Engineer: A phenylalanine sits on a loop of our target, with side chains from two binder helices gathered around it. The protein is a dihydrofolate reductase family member from Nocardioides panacis, and the design is a 65-residue minibinder.

Target: MGRLVYSAISSLDGYVADQEGDFSWSAPDEEVHAFVNDLLRPVGTHLYGRRMYDVLVAWETLPDEPDAPAVVRDFAKIWRAADKVVYSTTLPAVTSARTRLERRFDPDAVRRLVASADRDVTIGGPRLGARAFQAGLVDDVHLFWSPVLVGGGTSALPEGIRLELEPVATHQFGNGVVHLQYRVRR

Starting binder: QELSDEEIERELKKQIKAWQKGGDDAELVAFLNKARKAKNKELRMKALSIKALAPLMADDSDDDD

Here is the predicted structure of the unmutated complex.
Amino acid sequence: MGRLVYSAISSLDGYVADQEGDFSWSAPDEEVHAFVNDLLRPVGTHLYGRRMYDVLVAWETLPDEPDAPAVVRDFAKIWRAADKVVYSTTLPAVTSARTRLERRFDPDAVRRLVASADRDVTIGGPRLGARAFQAGLVDDVHLFWSPVLVGGGTSALPEGIRLELEPVATHQFGNGVVHLQYRVRR
Amino acid sequence: QELSDEEIERELKKQIKAWQKGGDDAELVAFLNKARKAKNKELRMKALSIKALAPLMADDSDDDD
Repeated sequence: MGRLVYSAISSLDGYVADQEGDFSWSAPDEEVHAFVNDLLRPVGTHLYGRRMYDVLVAWETLPDEPDAPAVVRDFAKIWRAADKVVYSTTLPAVTSARTRLERRFDPDAVRRLVASADRDVTIGGPRLGARAFQAGLVDDVHLFWSPVLVGGGTSALPEGIRLELEPVATHQFGNGVVHLQYRVRR
Repeated sequence: QELSDEEIERELKKQIKAWQKGGDDAELVAFLNKARKAKNKELRMKALSIKALAPLMADDSDDDD
């Protein structure tokens, strides 16, 4: 039985994007990217909204170029191998293999998806993630804390809930990013 | 016509901000595809990492609500 995993790269003061909508300040270096690939490799299913899917679907057809960075070629294989579920009322159709379109994020359906999965399920995006948090669905949290304060913007974590968390792992990167993994206490 | 490294960095920030304020996904993706062909390896890596890891990095607000 898999776990539902929420992951985010955040400013130290808790934002994915700043007040101007910029997130370029958190762009992973190669070491961080490789670590995220290792976290994603065993994941069986990715959950996205339309906006993330519209960016990521290009990986379905991107040619495998031998001179591309190794972590990028690795990510392409990881993404293609995973199942995807896209939640959208406006996307006409999905255009990638192993992908299905759902018109609503239904917490009961997501609970059943995770319960029946033999591998973990990852959820991308703080707004879709917040819906999963509010429904009590999130099992694991991975936070990559960037060494920057941005003073506002889009919160990386949900508002209006209280959870107790157990520490699982920590890792400090050479660029000052710190990874923390917590498990939600049930 | 290829953009200079400085032009790529400046334009990346503009495209990210525009996308995050409700701008067209296709414009961001087209720019990231252009930037992944940059001669500077660090800029190429940055664009590719953003394209891959956007779900961890960005506000996923959309018009579906």

Analyst: That is the target's F23. Every structure and binding effect here is computed from modelled interfaces, not measured.

Engineer: We begin with L to Y at position 48, in the binder's third helix.

Analyst: It is predicted to strengthen binding and becomes the baseline, the design we build on. Leucine lies against target P69 and V72. Tyrosine keeps both, reaches A68 and hydrogen-bonds to E65, so its longer ring and hydroxyl seem suited to this partly polar patch.

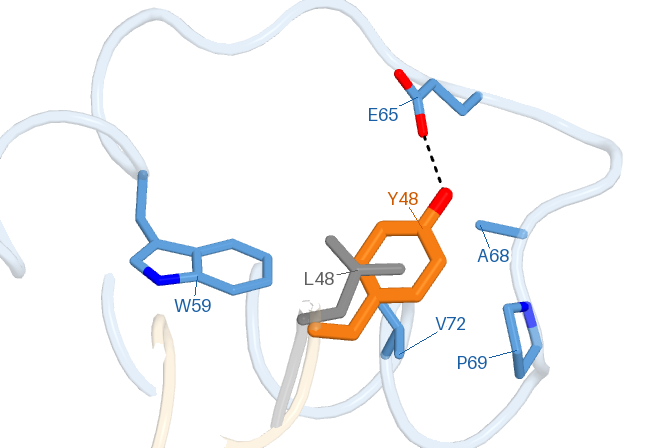
L to Y at position 48 near target E65, A68, P69 and V72, with the old side chain gray, the new one orange and target residues blue. Dashes in these pictures mark polar contacts in a single prediction; the discussion ignores those that don't recur across predictions.

Engineer: What about P to S at position 55 with A to M at position 58, around that helix's end?

Analyst: The pair is predicted to weaken binding greatly. Serine retains proline's backbone hydrogen bond with target G125 but loses L56 and G124. Methionine adds target M52 and V55 to alanine's contact with F23, while binder D59 loses its salt bridge to target R127. Either substitution could be responsible.

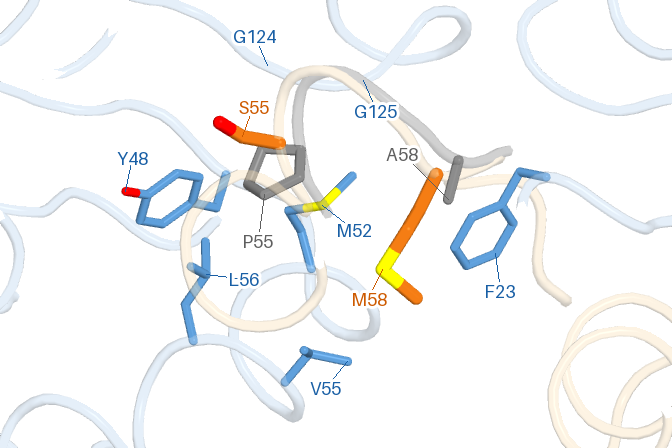
P to S at position 55 and A to M at position 58, with target F23, M52, L56 and G124.

Engineer: And K to Q at position 21, in the first helix?

Analyst: Predicted binding is about the same, so lysine stays. It only grazes target E20, and glutamine's hydrogen bond to that backbone brings no evident benefit, perhaps because water competes for it.

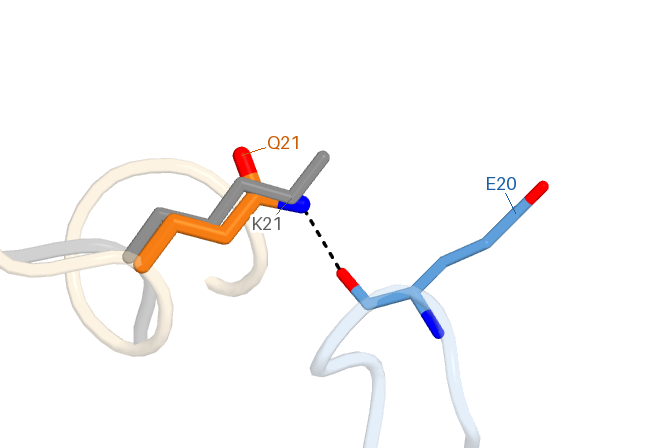
K to Q at position 21, beside target E20.

Engineer: Next is A to S at position 54, in the third helix.

Analyst: That is predicted to weaken binding. Alanine brushes target M52, and serine brushes M52 and V55. A hydroxyl probably gains little among these hydrophobic side chains to repay the cost of shedding water.

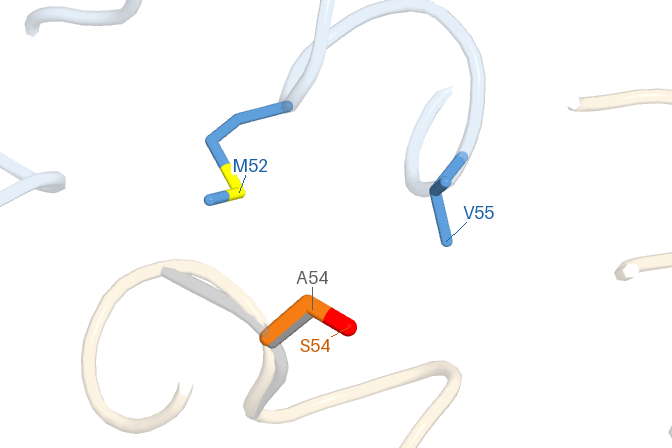
A to S at position 54, with target M52 and V55.

Engineer: How does L to M at position 56 fare?

Analyst: The prediction hardly moves, and we keep leucine. Both side chains nestle against target S7, A8, I9, V36 and F144, with a backbone hydrogen bond to I9. This pocket appears to accept either hydrophobic shape.

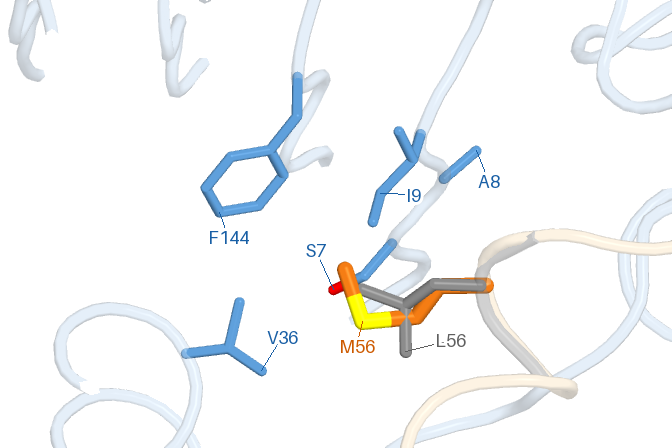
L to M at position 56, among target S7, A8, I9, V36 and F144.

Engineer: Then K to L at position 51, in the same helix?

Analyst: This is predicted to strengthen binding, giving a new baseline. Both residues rest against target W59 and hydrogen-bond to it through their backbone. Leucine plausibly covers the aromatic ring without placing a charge beside it. Elsewhere, binder K37 gains a salt bridge to target E65, while binder Y48 loses its hydrogen bond there.

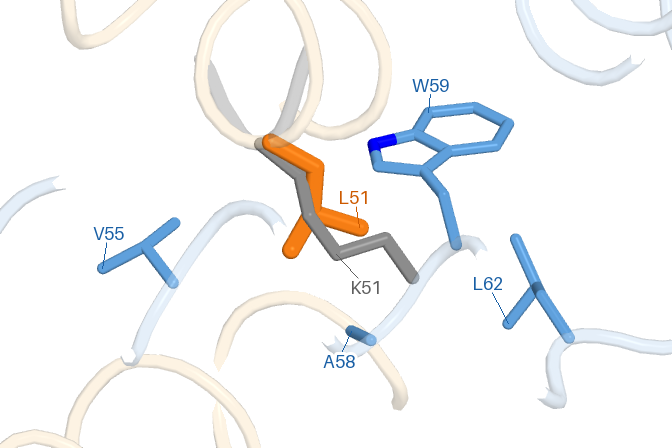
L in place of K at position 51, near target V55, A58, W59 and L62.

Engineer: On that baseline, what does L to M at position 56 do?

Analyst: Again, predicted binding is essentially unchanged. Methionine reproduces leucine's pocket contacts and the bond to target I9, so leucine remains.

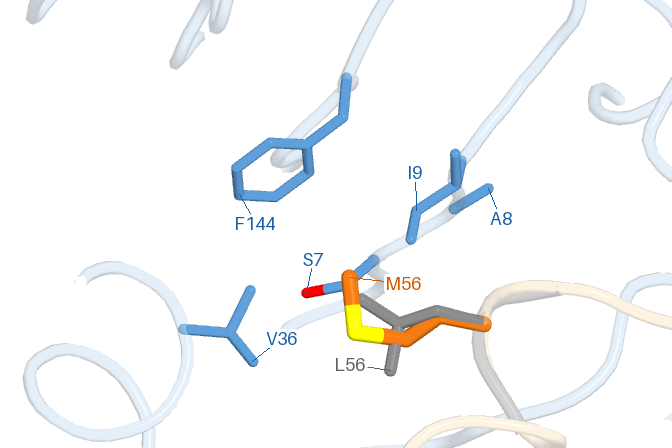
L to M at position 56, with target I9, V36 and F144.

Engineer: What of D to Y at position 62, in the binder's acidic tail?

Analyst: It makes no clear difference to predicted binding and is dropped. Aspartate lies against target R51, whereas tyrosine scarcely reaches it. Binder D63 picks up R51 instead, so the tail may simply rearrange to compensate.

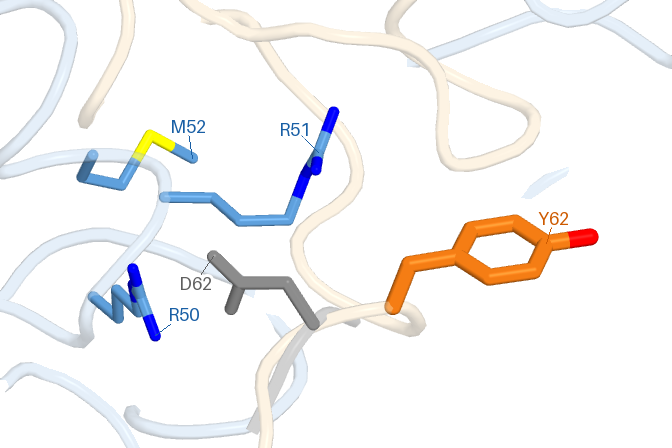
D to Y at position 62, near target R50, R51 and M52.

Engineer: Back in the third helix, L to A at position 53?

Analyst: The models predict much weaker binding. Leucine spans target P28, H33 and V36, but alanine reaches only P28, and binder L56 also loses V36. The shorter side chain likely leaves a cavity.

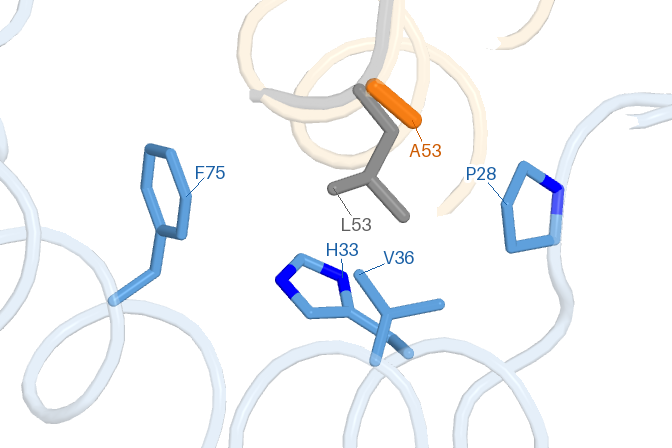
L to A at position 53, with target P28, H33, V36 and F75.

Engineer: This round combines M to Y at position 45 and P to N at position 55.

Analyst: Together they are predicted to weaken binding. Tyrosine keeps methionine's contacts with target E30, P69 and V71 and hydrogen-bonds to H33 and the D29 backbone, but binder S49 loses its own bond to H33. Asparagine gives up proline's contact with target L56. Competition for H33 may matter, though the two effects cannot be separated.

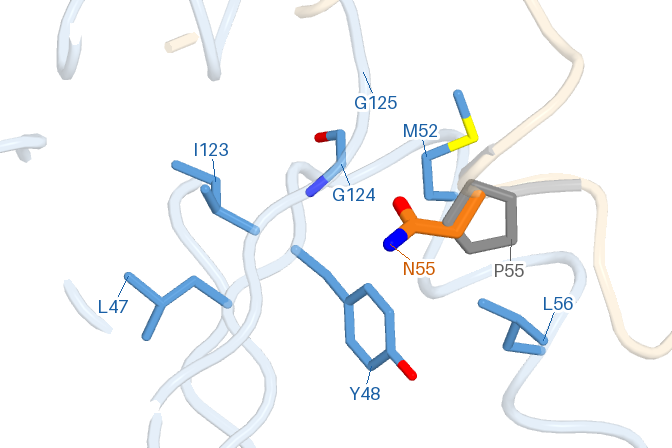
P to N at position 55, near target Y48, M52, L56, G124 and G125.

Engineer: And D to N at position 25, in the second helix?

Analyst: Predicted binding holds level, so the baseline stands. Aspartate forms a salt bridge with target R51 but sits near the negative D54. Asparagine loses the bridge and hydrogen-bonds to D54's backbone. Lost attraction and relieved repulsion may roughly cancel.

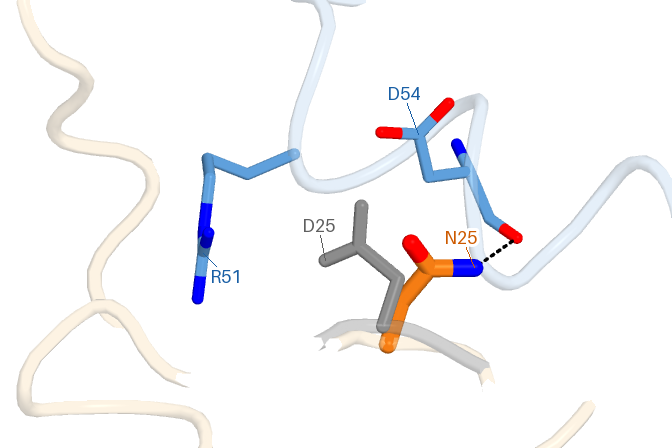
D to N at position 25, with target R51 and D54.

Engineer: What happens with L to I at position 53?

Analyst: It is predicted to weaken binding sharply. Isoleucine still meets target P28 and V36 but misses H33, as alanine does. It matches leucine in size but branches nearer the backbone, which suggests that shape and reach matter here.

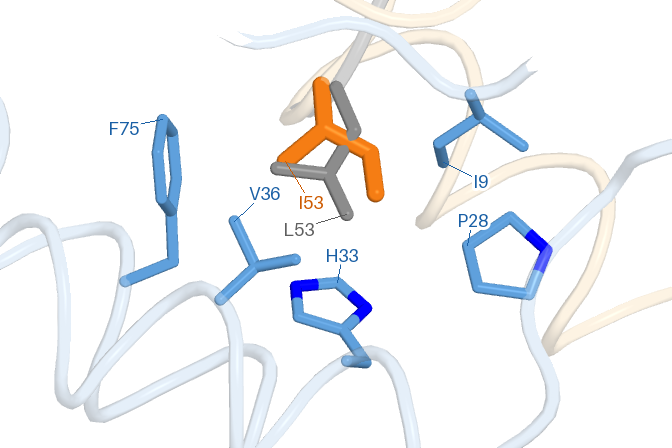
L to I at position 53, with target I9, P28, H33, V36 and F75.

Engineer: Now Q to N at position 20, in the first helix.

Analyst: Binding is predicted to weaken. Both amides touch target G21 and F23, and the shorter asparagine even adds a hydrogen bond to G21's backbone. The contacts do not explain the loss.

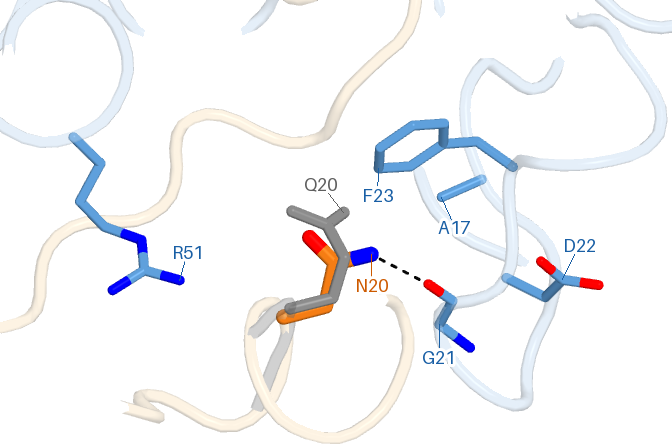
Q to N at position 20, near target G21, D22 and F23.

Engineer: How about Y to R at position 48?

Analyst: We get weaker predicted binding, so tyrosine stays. Arginine also meets target P69 and V72, but forms no salt bridge with E65. A flexible, charged chain may cover these nonpolar residues less well than a ring does.

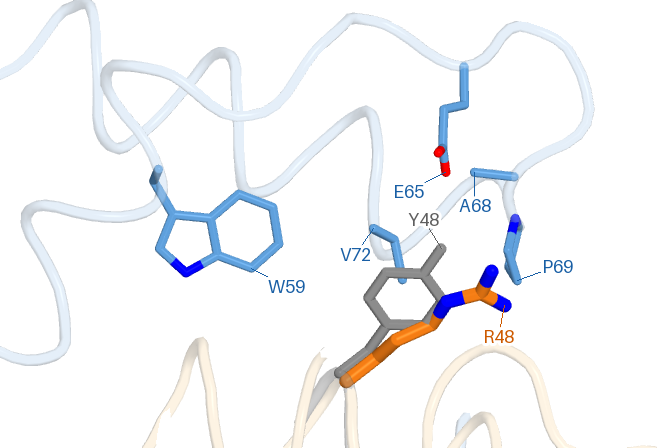
Y to R at position 48, with target E65, P69 and V72.

Engineer: Suppose we pair D to S at position 25 with A to V at position 54.

Analyst: The combination is predicted to strengthen binding and becomes the baseline. Serine stays against target D54, shedding both the charge repulsion and the R51 salt bridge. Valine settles against target M52 and V55, which alanine only skims. That hydrophobic fit is a plausible cause, consistent with serine's poor showing at 54, but neither substitution appears alone, so the credit stays with the pair.

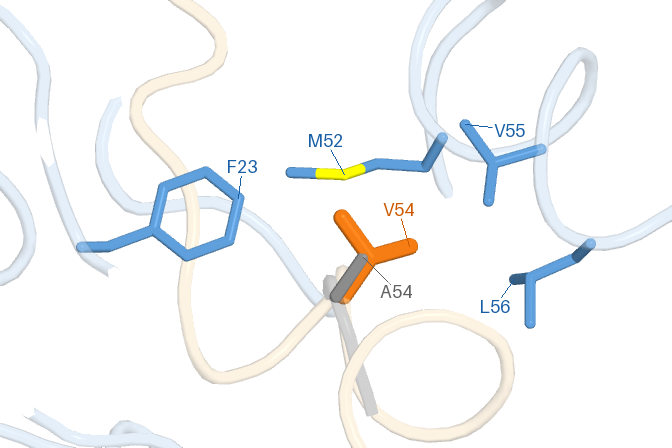
A to V at position 54, with target F23, M52, V55 and L56.

Engineer: And A to I at position 52, in the third helix?

Analyst: That substitution is predicted to weaken binding. Isoleucine adds target H33 and V72 to alanine's contacts with W59 and F75, but binder M45 loses target V71 and binder I50 loses A27. The extra bulk may nudge the helix out of place.

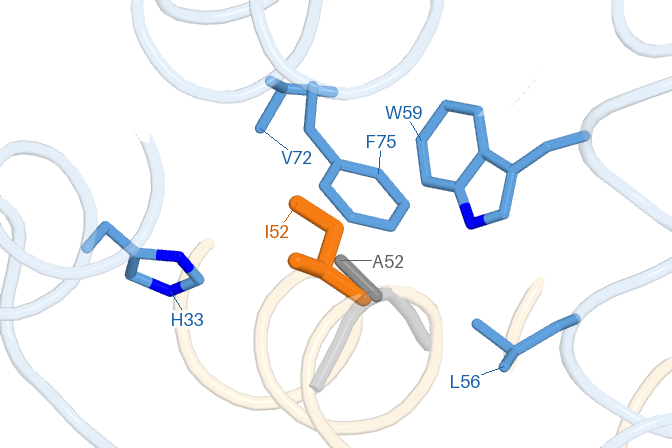
A to I at position 52, among target H33, W59, V72 and F75.

Engineer: In the second helix, what does R to D at position 36 give?

Analyst: A predicted weakening. Arginine forms a salt bridge with target E65, while aspartate hardly touches it. The reversal removes an attraction and probably sets a negative charge against an acidic loop.

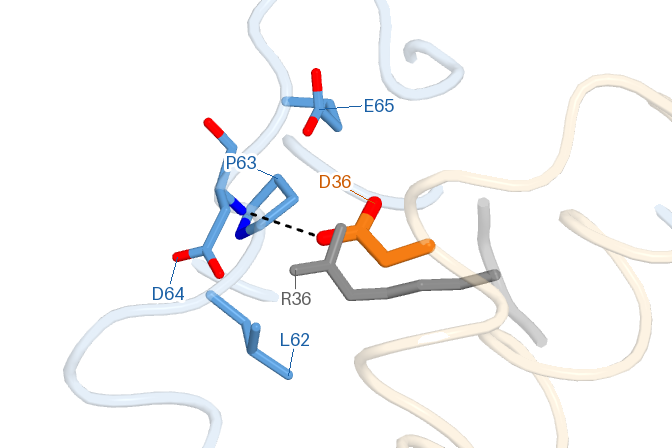
R to D at position 36, near target L62, D64 and E65.

Engineer: And P to E at position 55?

Analyst: Predicted binding stays about level, and proline is retained. Glutamate keeps target G124 and the G125 backbone bond, trading L56 for Y48 and M52. Proline thus seems replaceable, so its removal alone need not explain the earlier paired losses.

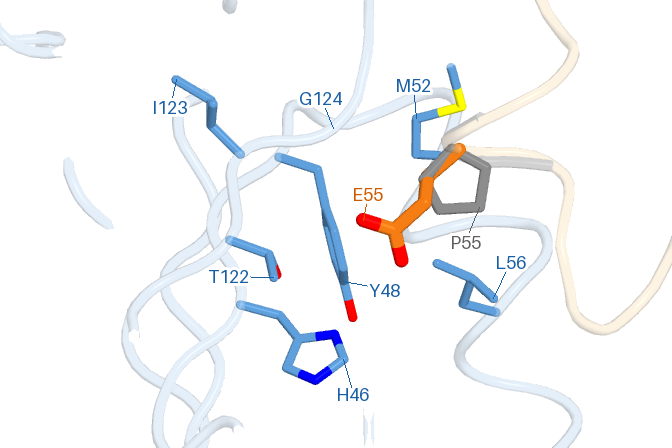
P to E at position 55, with target Y48, M52, L56 and G124.

Engineer: Where does that leave the design?

Analyst: The best design carries S25, Y48, L51 and V54. It is predicted to bind far more strongly than the start, with a confidently modelled interface.

Final binder: QELSDEEIERELKKQIKAWQKGGDSAELVAFLNKARKAKNKELRMKAYSILALVPLMADDSDDDD

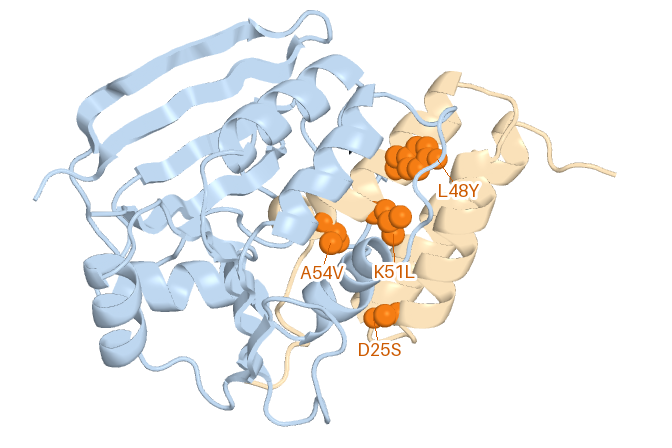
The whole final complex, with the target pale blue, the binder pale orange and side chains that differ from the start as orange spheres.

Engineer: So what does this target want from a binder?

Analyst: The predictions favor a closely fitted, largely hydrophobic third helix. That means leucine at 53 reaching target H33, leucine or methionine at 56 in the I9 pocket, leucine at 51 against W59, tyrosine at 48 over P69 and V72, and a small alanine at 52. Valine at 54, against target M52 and V55, is favored together with serine at 25.

Around that core, binder I16, W19 and Q20 meet target F23, with glutamine preferred to asparagine at 20. Binder R36 pairs with target E65, and the acidic tail meets target R127 and R131, though individual tail positions are largely unexplored. The predictions argue against shortening or beta-branching at 53, bulk at 52, serine at 54, arginine at 48 and negative charge at 36.